# Mutations in a nanobody designed against LSm5

The target is U6 snRNA-associated Sm-like protein LSm5 from Heterotrichida.

Target sequence: MAYEGGGSILPLKMLDKCIGQKVWLILRDDREFCGVLKGHDEYFNMVLQEVKEYELVENQRILTTRHSILLNGANILMIVPGSEPDYDS

Starting nanobody, numbered sequentially: EVQLQASGGGLVQPGGSLRLSCAASGIISDINTMSWYRQAPGKQREVVATITSTGLTAYQDSVEGRFTISRDMAKNTVYLQMNSLKPEDTAVYFCNAQLRSRGGAQYWGQGTQVTVSS

Folding the sequences together gives this model.
Amino acid sequence: MAYEGGGSILPLKMLDKCIGQKVWLILRDDREFCGVLKGHDEYFNMVLQEVKEYELVENQRILTTRHSILLNGANILMIVPGSEPDYDS
Amino acid sequence: EVQLQASGGGLVQPGGSLRLSCAASGIISDINTMSWYRQAPGKQREVVATITSTGLTAYQDSVEGRFTISRDMAKNTVYLQMNSLKPEDTAVYFCNAQLRSRGGAQYWGQGTQVTVSS
Repeated sequence: MAYEGGGSILPLKMLDKCIGQKVWLILRDDREFCGVLKGHDEYFNMVLQEVKEYELVENQRILTTRHSILLNGANILMIVPGSEPDYDS
Repeated sequence: EVQLQASGGGLVQPGGSLRLSCAASGIISDINTMSWYRQAPGKQREVVATITSTGLTAYQDSVEGRFTISRDMAKNTVYLQMNSLKPEDTAVYFCNAQLRSRGGAQYWGQGTQVTVSS
């Protein structure tokens, strides 16, 4: 079940249960991040690890990998727990 | 309308230390995160460390264990303590603030040069 909301209707206790698990985040600027949720706060700022970043540039999907990132909760549009995108068609 | 003043850069030998400071002023009550970025010549600007208003921190892997981001709430200032400096840390360092509201509006300070060279 995907959770939706840019800052959002997701209860913090449900987000606590995602710590240590993969999450898929969609940002307001259409960037997407998939990684292991290592921590968060009440403003939905999030630290991810083992991160895949996807961006659509001129109709090409660009994948960038990172070891870690902190994402500002204000930029997050949608949170999909326990899932990742299937762009490897 | 947030103004950021970065300082503390300089020339150091490998293994040395520097502390960068970033003082925030203006309408600062809505700041969600403050970050240090760096940009080496010919490379893209990259995030080095971030701290949230609630104390959550994150670091680029290459600096974790060597750099520490911290804040002084009374002075609205964020510090980057840079220890065990390496030549690859040479870059212009920029302070960034991002708001909680207003679509996450970002504000940038002027860069401060850090050079690590023997």

Every structure and binding outcome described here is a computed prediction, not a measurement.

## Round 1: Q98E

Q98E, in CDR3, is predicted to be harmful relative to the starting design, which remains the reference. Binder Q98 hydrogen-bonds to target N72. Glutamate replaces its neutral amide with a negative charge, but the variant cannot be placed reliably on the target, so the cause is unclear.

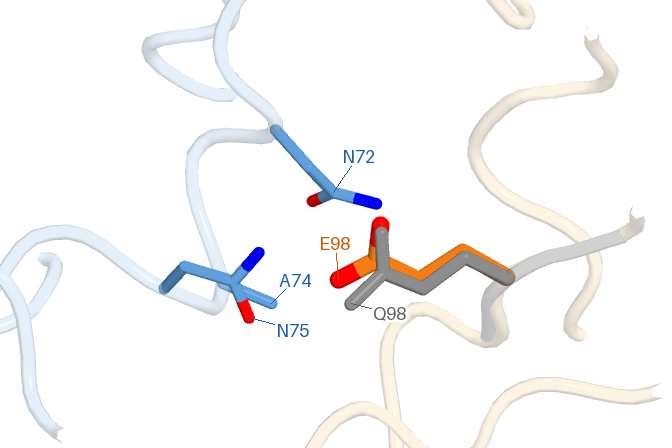
Q98E overlaid on the reference pose, with the old side chain in gray, the new one in orange and target N72, A74 and N75 in blue. Here and below, any dashes link polar atoms that lie close in one sampled model; only those that persist from model to model count as bonds in the text.

## Round 2: L56P

With L56P in CDR2, predicted affinity decreases. Binder L56 rests against target H40, N45 and V47, whereas the variant has no dependable binding pose. Proline probably cannot match leucine's reach and may also distort the backbone.

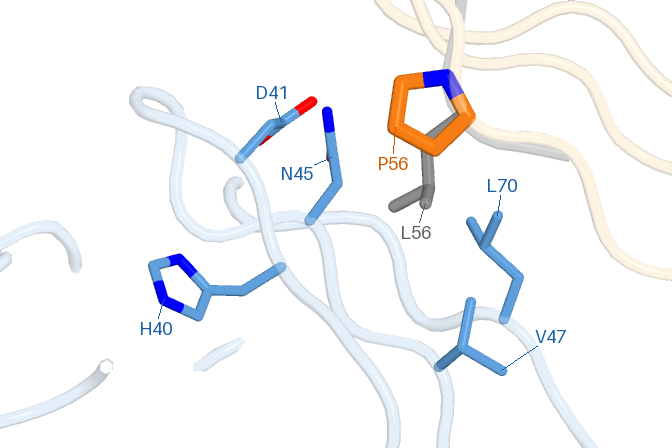
L56P overlaid on the reference pose, near target H40, N45 and V47.

## Round 3: A58K

A58K, also in CDR2, ranks lower than the reference. The small alanine sits against target L70, and with lysine the binding mode becomes uncertain. A long, charged side chain may be a poor neighbor for that leucine.

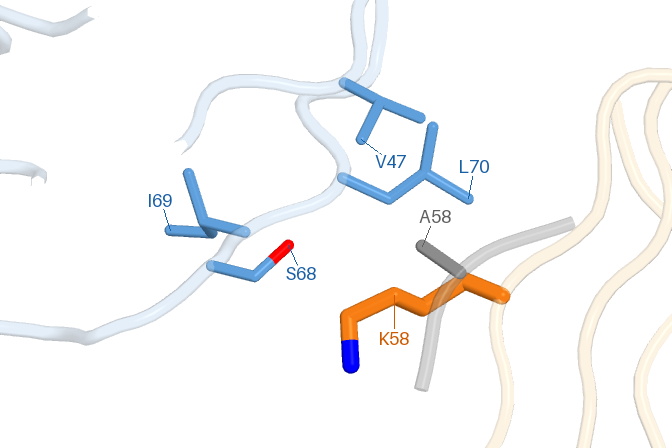
A58K beside target V47, S68, I69 and L70.

## Round 4: N32I, T33S and Y59R

Together, N32I, T33S and Y59R come out behind in the prediction. In the reference, binder N32 hydrogen-bonds to target N45 and N72, binder T33 bonds to target N72, and binder Y59 grazes target S68. The variant yields no trustworthy pose. Isoleucine cannot form the side-chain bonds of asparagine, a plausible cost, although this round does not separate the mutations.

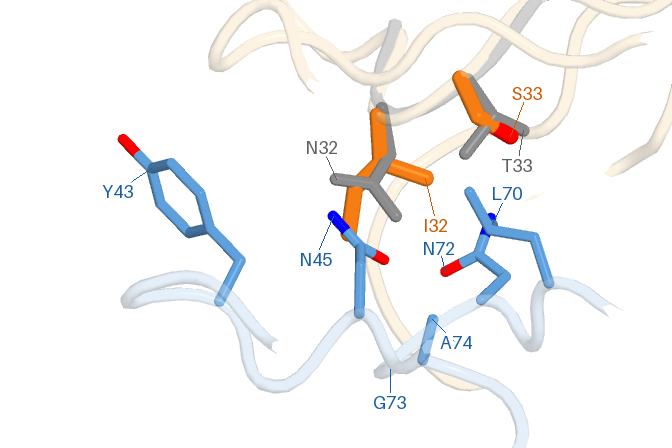
N32I and T33S overlaid on the reference pose, near target N45, L70 and N72.

## Round 5: A58N

Predicted binding is improved by A58N, and this design becomes the reference. Asparagine keeps alanine's contact with target L70, extends the packing to I69 and hydrogen-bonds to S68. A compact, neutral amide appears to suit this partly polar, partly hydrophobic target strand better than lysine does.

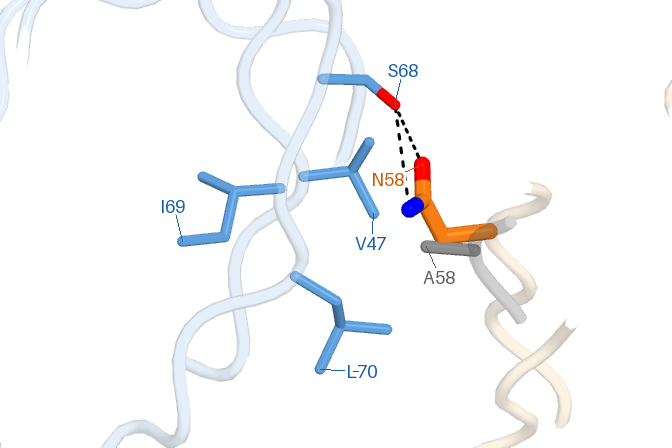
A58N beside target V47, S68, I69 and L70.

## Round 6: I28T, Q98E and G103L

Predicted affinity increases with I28T, Q98E and G103L, and all three are carried forward. Binder Q98 only brushes target N72 in the A58N reference, whereas E98 lies against it and forms a hydrogen bond. The backbone of binder L99 gains a bond to the same residue. Binder L103 makes slight contact with target N75, where glycine has no steady partner, and binder position 28 makes no lasting contact before or after.

Closer engagement of target N72 is a reasonable explanation, but no single mutation can take the credit. Q98E alone ranks lower in round 1, so its effect may depend on the surrounding sequence.

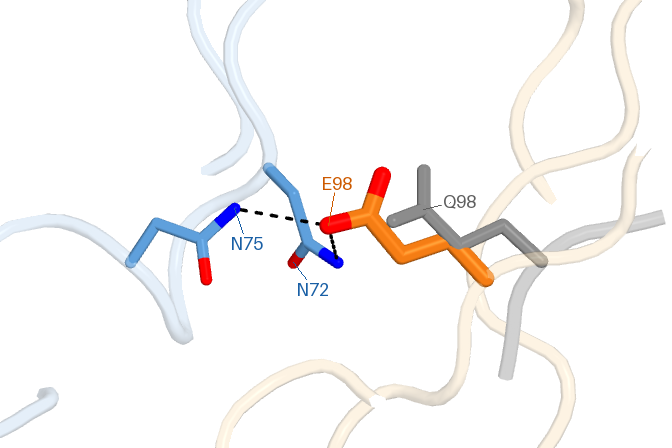
Q98E beside target N72 and N75.

## Round 7: T33S

On its own, the CDR1 mutation T33S is predicted to be helpful, and it joins the reference. By this stage binder T33 only skims target L70, and serine, which lacks threonine's methyl group, has no persistent target contact. The contacts do not explain the gain.

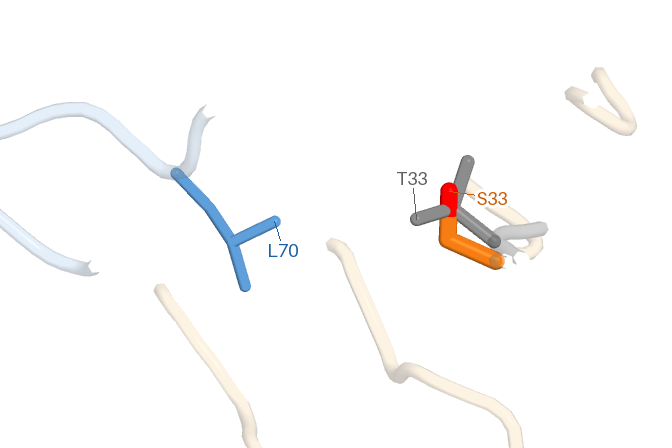
T33S near target L70.

## Round 8: N58Y, L99Y and R100N

The combination of N58Y, L99Y and R100N ranks far lower than the reference. Binder Y58 still lies along target V47, I69 and L70, but touches S68 without asparagine's hydrogen bond. In CDR3, position 99 loses its backbone bond to target N72, and N100 gives up arginine's packing against target Y43 for faint contacts with N72 and A74.

Binder T52 also trades its contact with target L70 for a bond to target D41, and binder T54 reaches target E42. These gains apparently fail to offset the losses, whose separate costs are unknown.

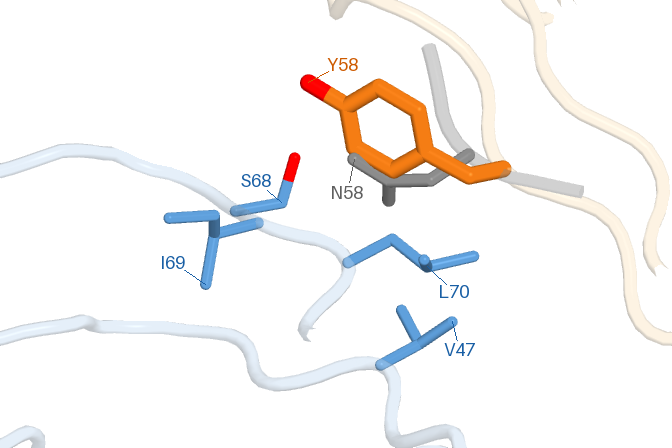
N58Y beside target V47, S68, I69 and L70.

## Round 9: N32H, T54E and G104L

Predicted binding is greatly reduced by N32H, T54E and G104L. In the reference, binder N32 bonds to target N45 and N72, while binder T54 bonds to target D41 and leans on Y43. Binder G104 lightly touches target N72, A74 and N75. No reliable pose emerges for the variant. Glutamate could repel target D41, and histidine or leucine could crowd the area around target N72, but these possibilities cannot be separated.

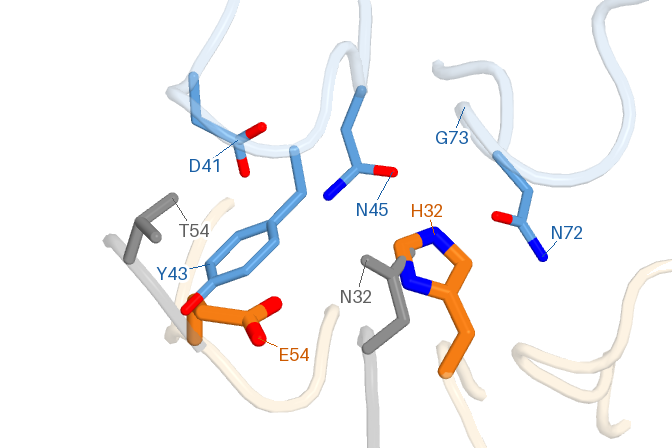
N32H and T54E near target D41, Y43, N45 and N72.

## Round 10: L56I

L56I is predicted to be harmful. Leucine spans target H40, N45, V47 and L70, while isoleucine keeps H40 and L70, adds D41 and loses N45 and V47. Binder N58 also loses its contact with target V47. The two side chains are equal in size, so branching closer to the backbone seems to fit this surface less well.

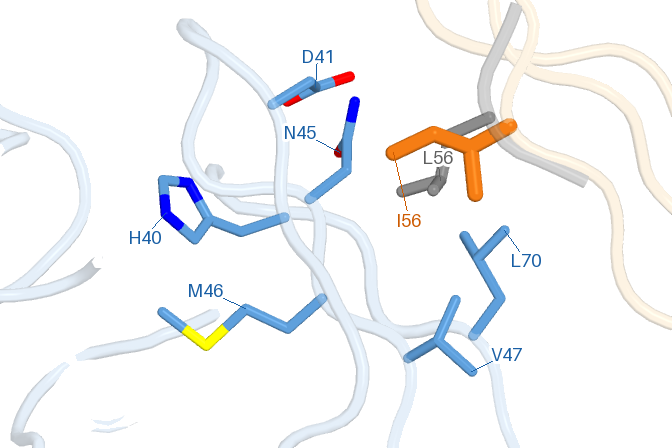
L56I among target H40, D41, N45, V47 and L70.

## Round 11: T57I, L99I and R100T

With T57I, L99I and R100T, predicted affinity decreases sharply. Binder position 57 has only marginal contact with target V47 and L70 either way. Binder I99 lacks the backbone bond to target N72, and T100 no longer reaches target Y43, although binder L56 gains contact with target M46.

The same CDR3 losses occur in round 8, which suggests that binder L99, R100 or both matter. Because the bond from L99 uses the backbone, its loss probably reflects a shift of the loop.

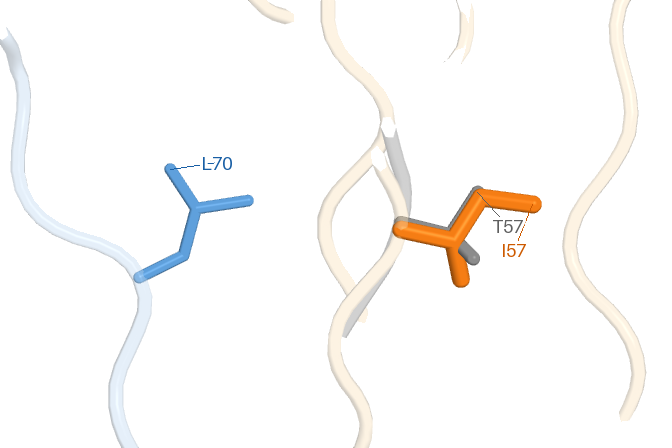
T57I near target L70.

## Round 12: T54D, N58D and Y59K

The CDR2 set T54D, N58D and Y59K comes out far behind in the prediction. In the reference, binder T54 hydrogen-bonds to target D41, and both N58 and the Y59 backbone of the binder bond to target S68. The variant's placement is too uncertain to assign contacts. Aspartate at position 54 may repel target D41, and at position 58 it removes a hydrogen-bond donor, but neither change is tested alone.

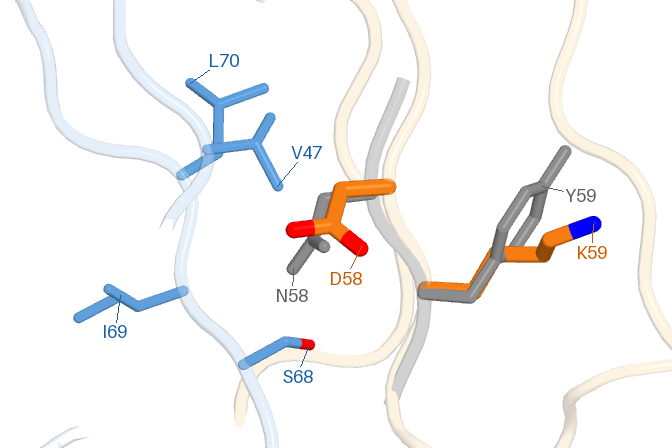
N58D and Y59K overlaid on the reference pose, near target V47, S68, I69 and L70.

## Round 13: T52N, E98Q and G104S

T52N, E98Q and G104S are jointly predicted to be very harmful. In the reference, binder T52 nestles against target N45 and L70, binder E98 bonds to target N72 and N75, and binder G104 grazes that same region. The variant has no convincing pose. Reverting E98 might weaken those bonds, and the other replacements might not fit, but the cause remains unresolved.

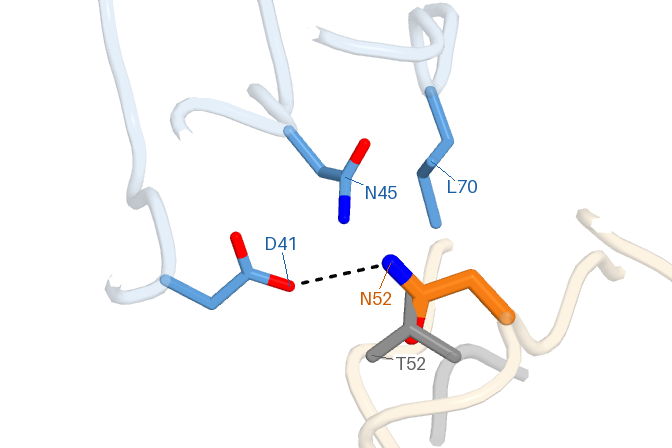
T52N near target D41, N45 and L70.

## Round 14: N58H

N58H ranks lower than the reference. Histidine preserves the hydrogen bond to target S68 and the packing against I69 and L70, but loses V47. Binder L56 also loses contact with target H40. The bond alone therefore seems insufficient, and the larger ring may disturb the neighboring fit.

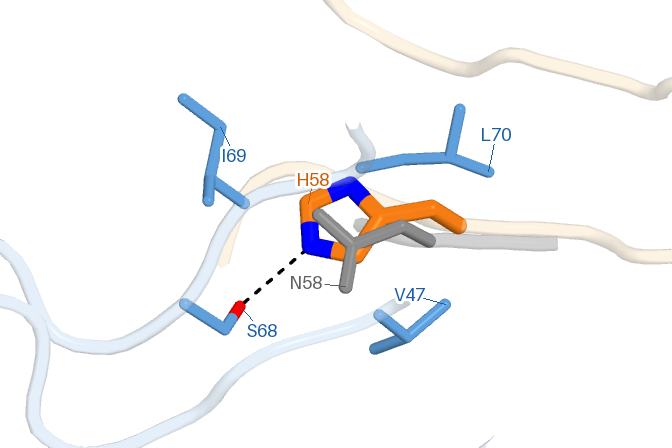
N58H beside target V47, S68, I69 and L70.

## Round 15: N32K

Predicted binding is strongly reduced by N32K. Asparagine bridges target N45 and N72 through hydrogen bonds, whereas the lysine variant cannot be positioned with confidence. This round isolates binder position 32 and suggests that a long, charged side chain cannot replace a short amide able to both donate and accept bonds.

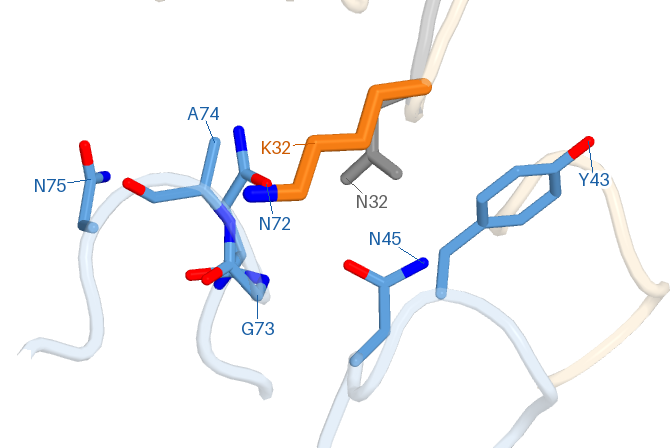
N32K overlaid on the reference pose, near target Y43, N45 and N72.

## Round 16: L103Y

L103Y leaves predicted binding essentially unchanged, and the reference keeps leucine. Both side chains lie against target R28, so this contact appears to accept either an aliphatic or an aromatic group.

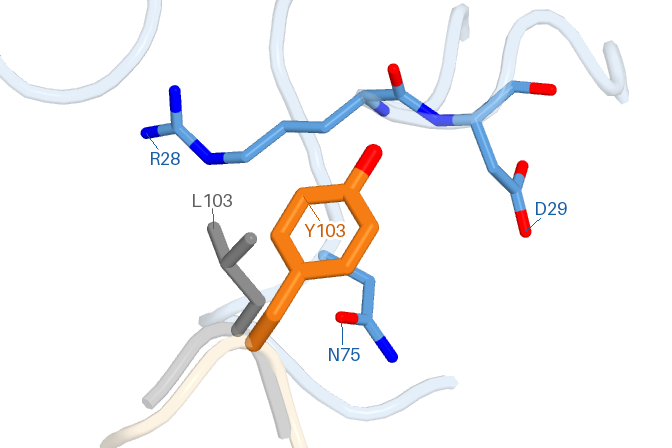
L103Y near target R28, D29 and N75.

## The final design: I28T, T33S, A58N, Q98E and G103L

The best design is the reference established in round 7. It ranks far higher than the starting nanobody, and its interface is predicted with moderate confidence.

Final sequence: EVQLQASGGGLVQPGGSLRLSCAASGITSDINSMSWYRQAPGKQREVVATITSTGLTNYQDSVEGRFTISRDMAKNTVYLQMNSLKPEDTAVYFCNAELRSRLGAQYWGQGTQVTVSS

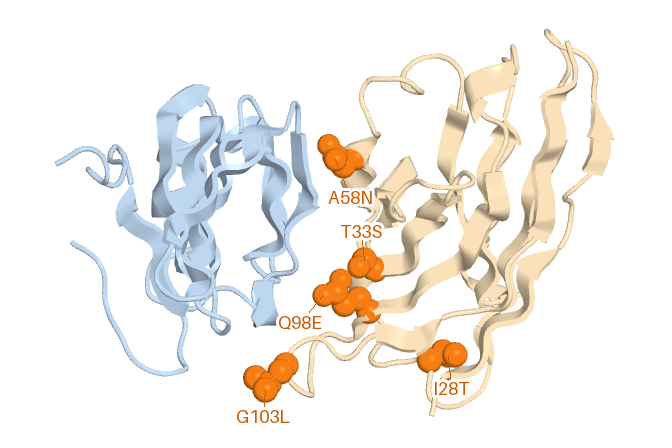
The final complex, with the target in pale blue, the binder in pale orange and side chains that differ from the start as orange spheres.

## What the predictions favor against LSm5

The predictions favor a CDR2 that fits closely over the target strands around V47 and L70. Binder T50, T52, L56 and N58 supply this packing, while binder T54 bonds to target D41 and framework D61 rests on target H67. Single mutations support leucine over isoleucine or proline at position 56, and asparagine over alanine, lysine or histidine at position 58, where it combines packing with a bond to target S68.

They also favor hydrogen-bond partners around target N72: a short amide at binder position 32, the backbone of L99 and, in the final sequence context, glutamate at 98. Binder R100 covers target Y43, and either leucine or tyrosine at binder position 103 serves against target R28. Serine is preferred to threonine at binder position 33, for no evident reason.

The changes to avoid most clearly are lysine at binder position 32 or 58, histidine at 58, and proline or isoleucine at 56. Combined mutations give less direct warnings against acidic residues at 54, tyrosine or aspartate at 58, replacing L99 and R100 together, and adding a side chain at G104.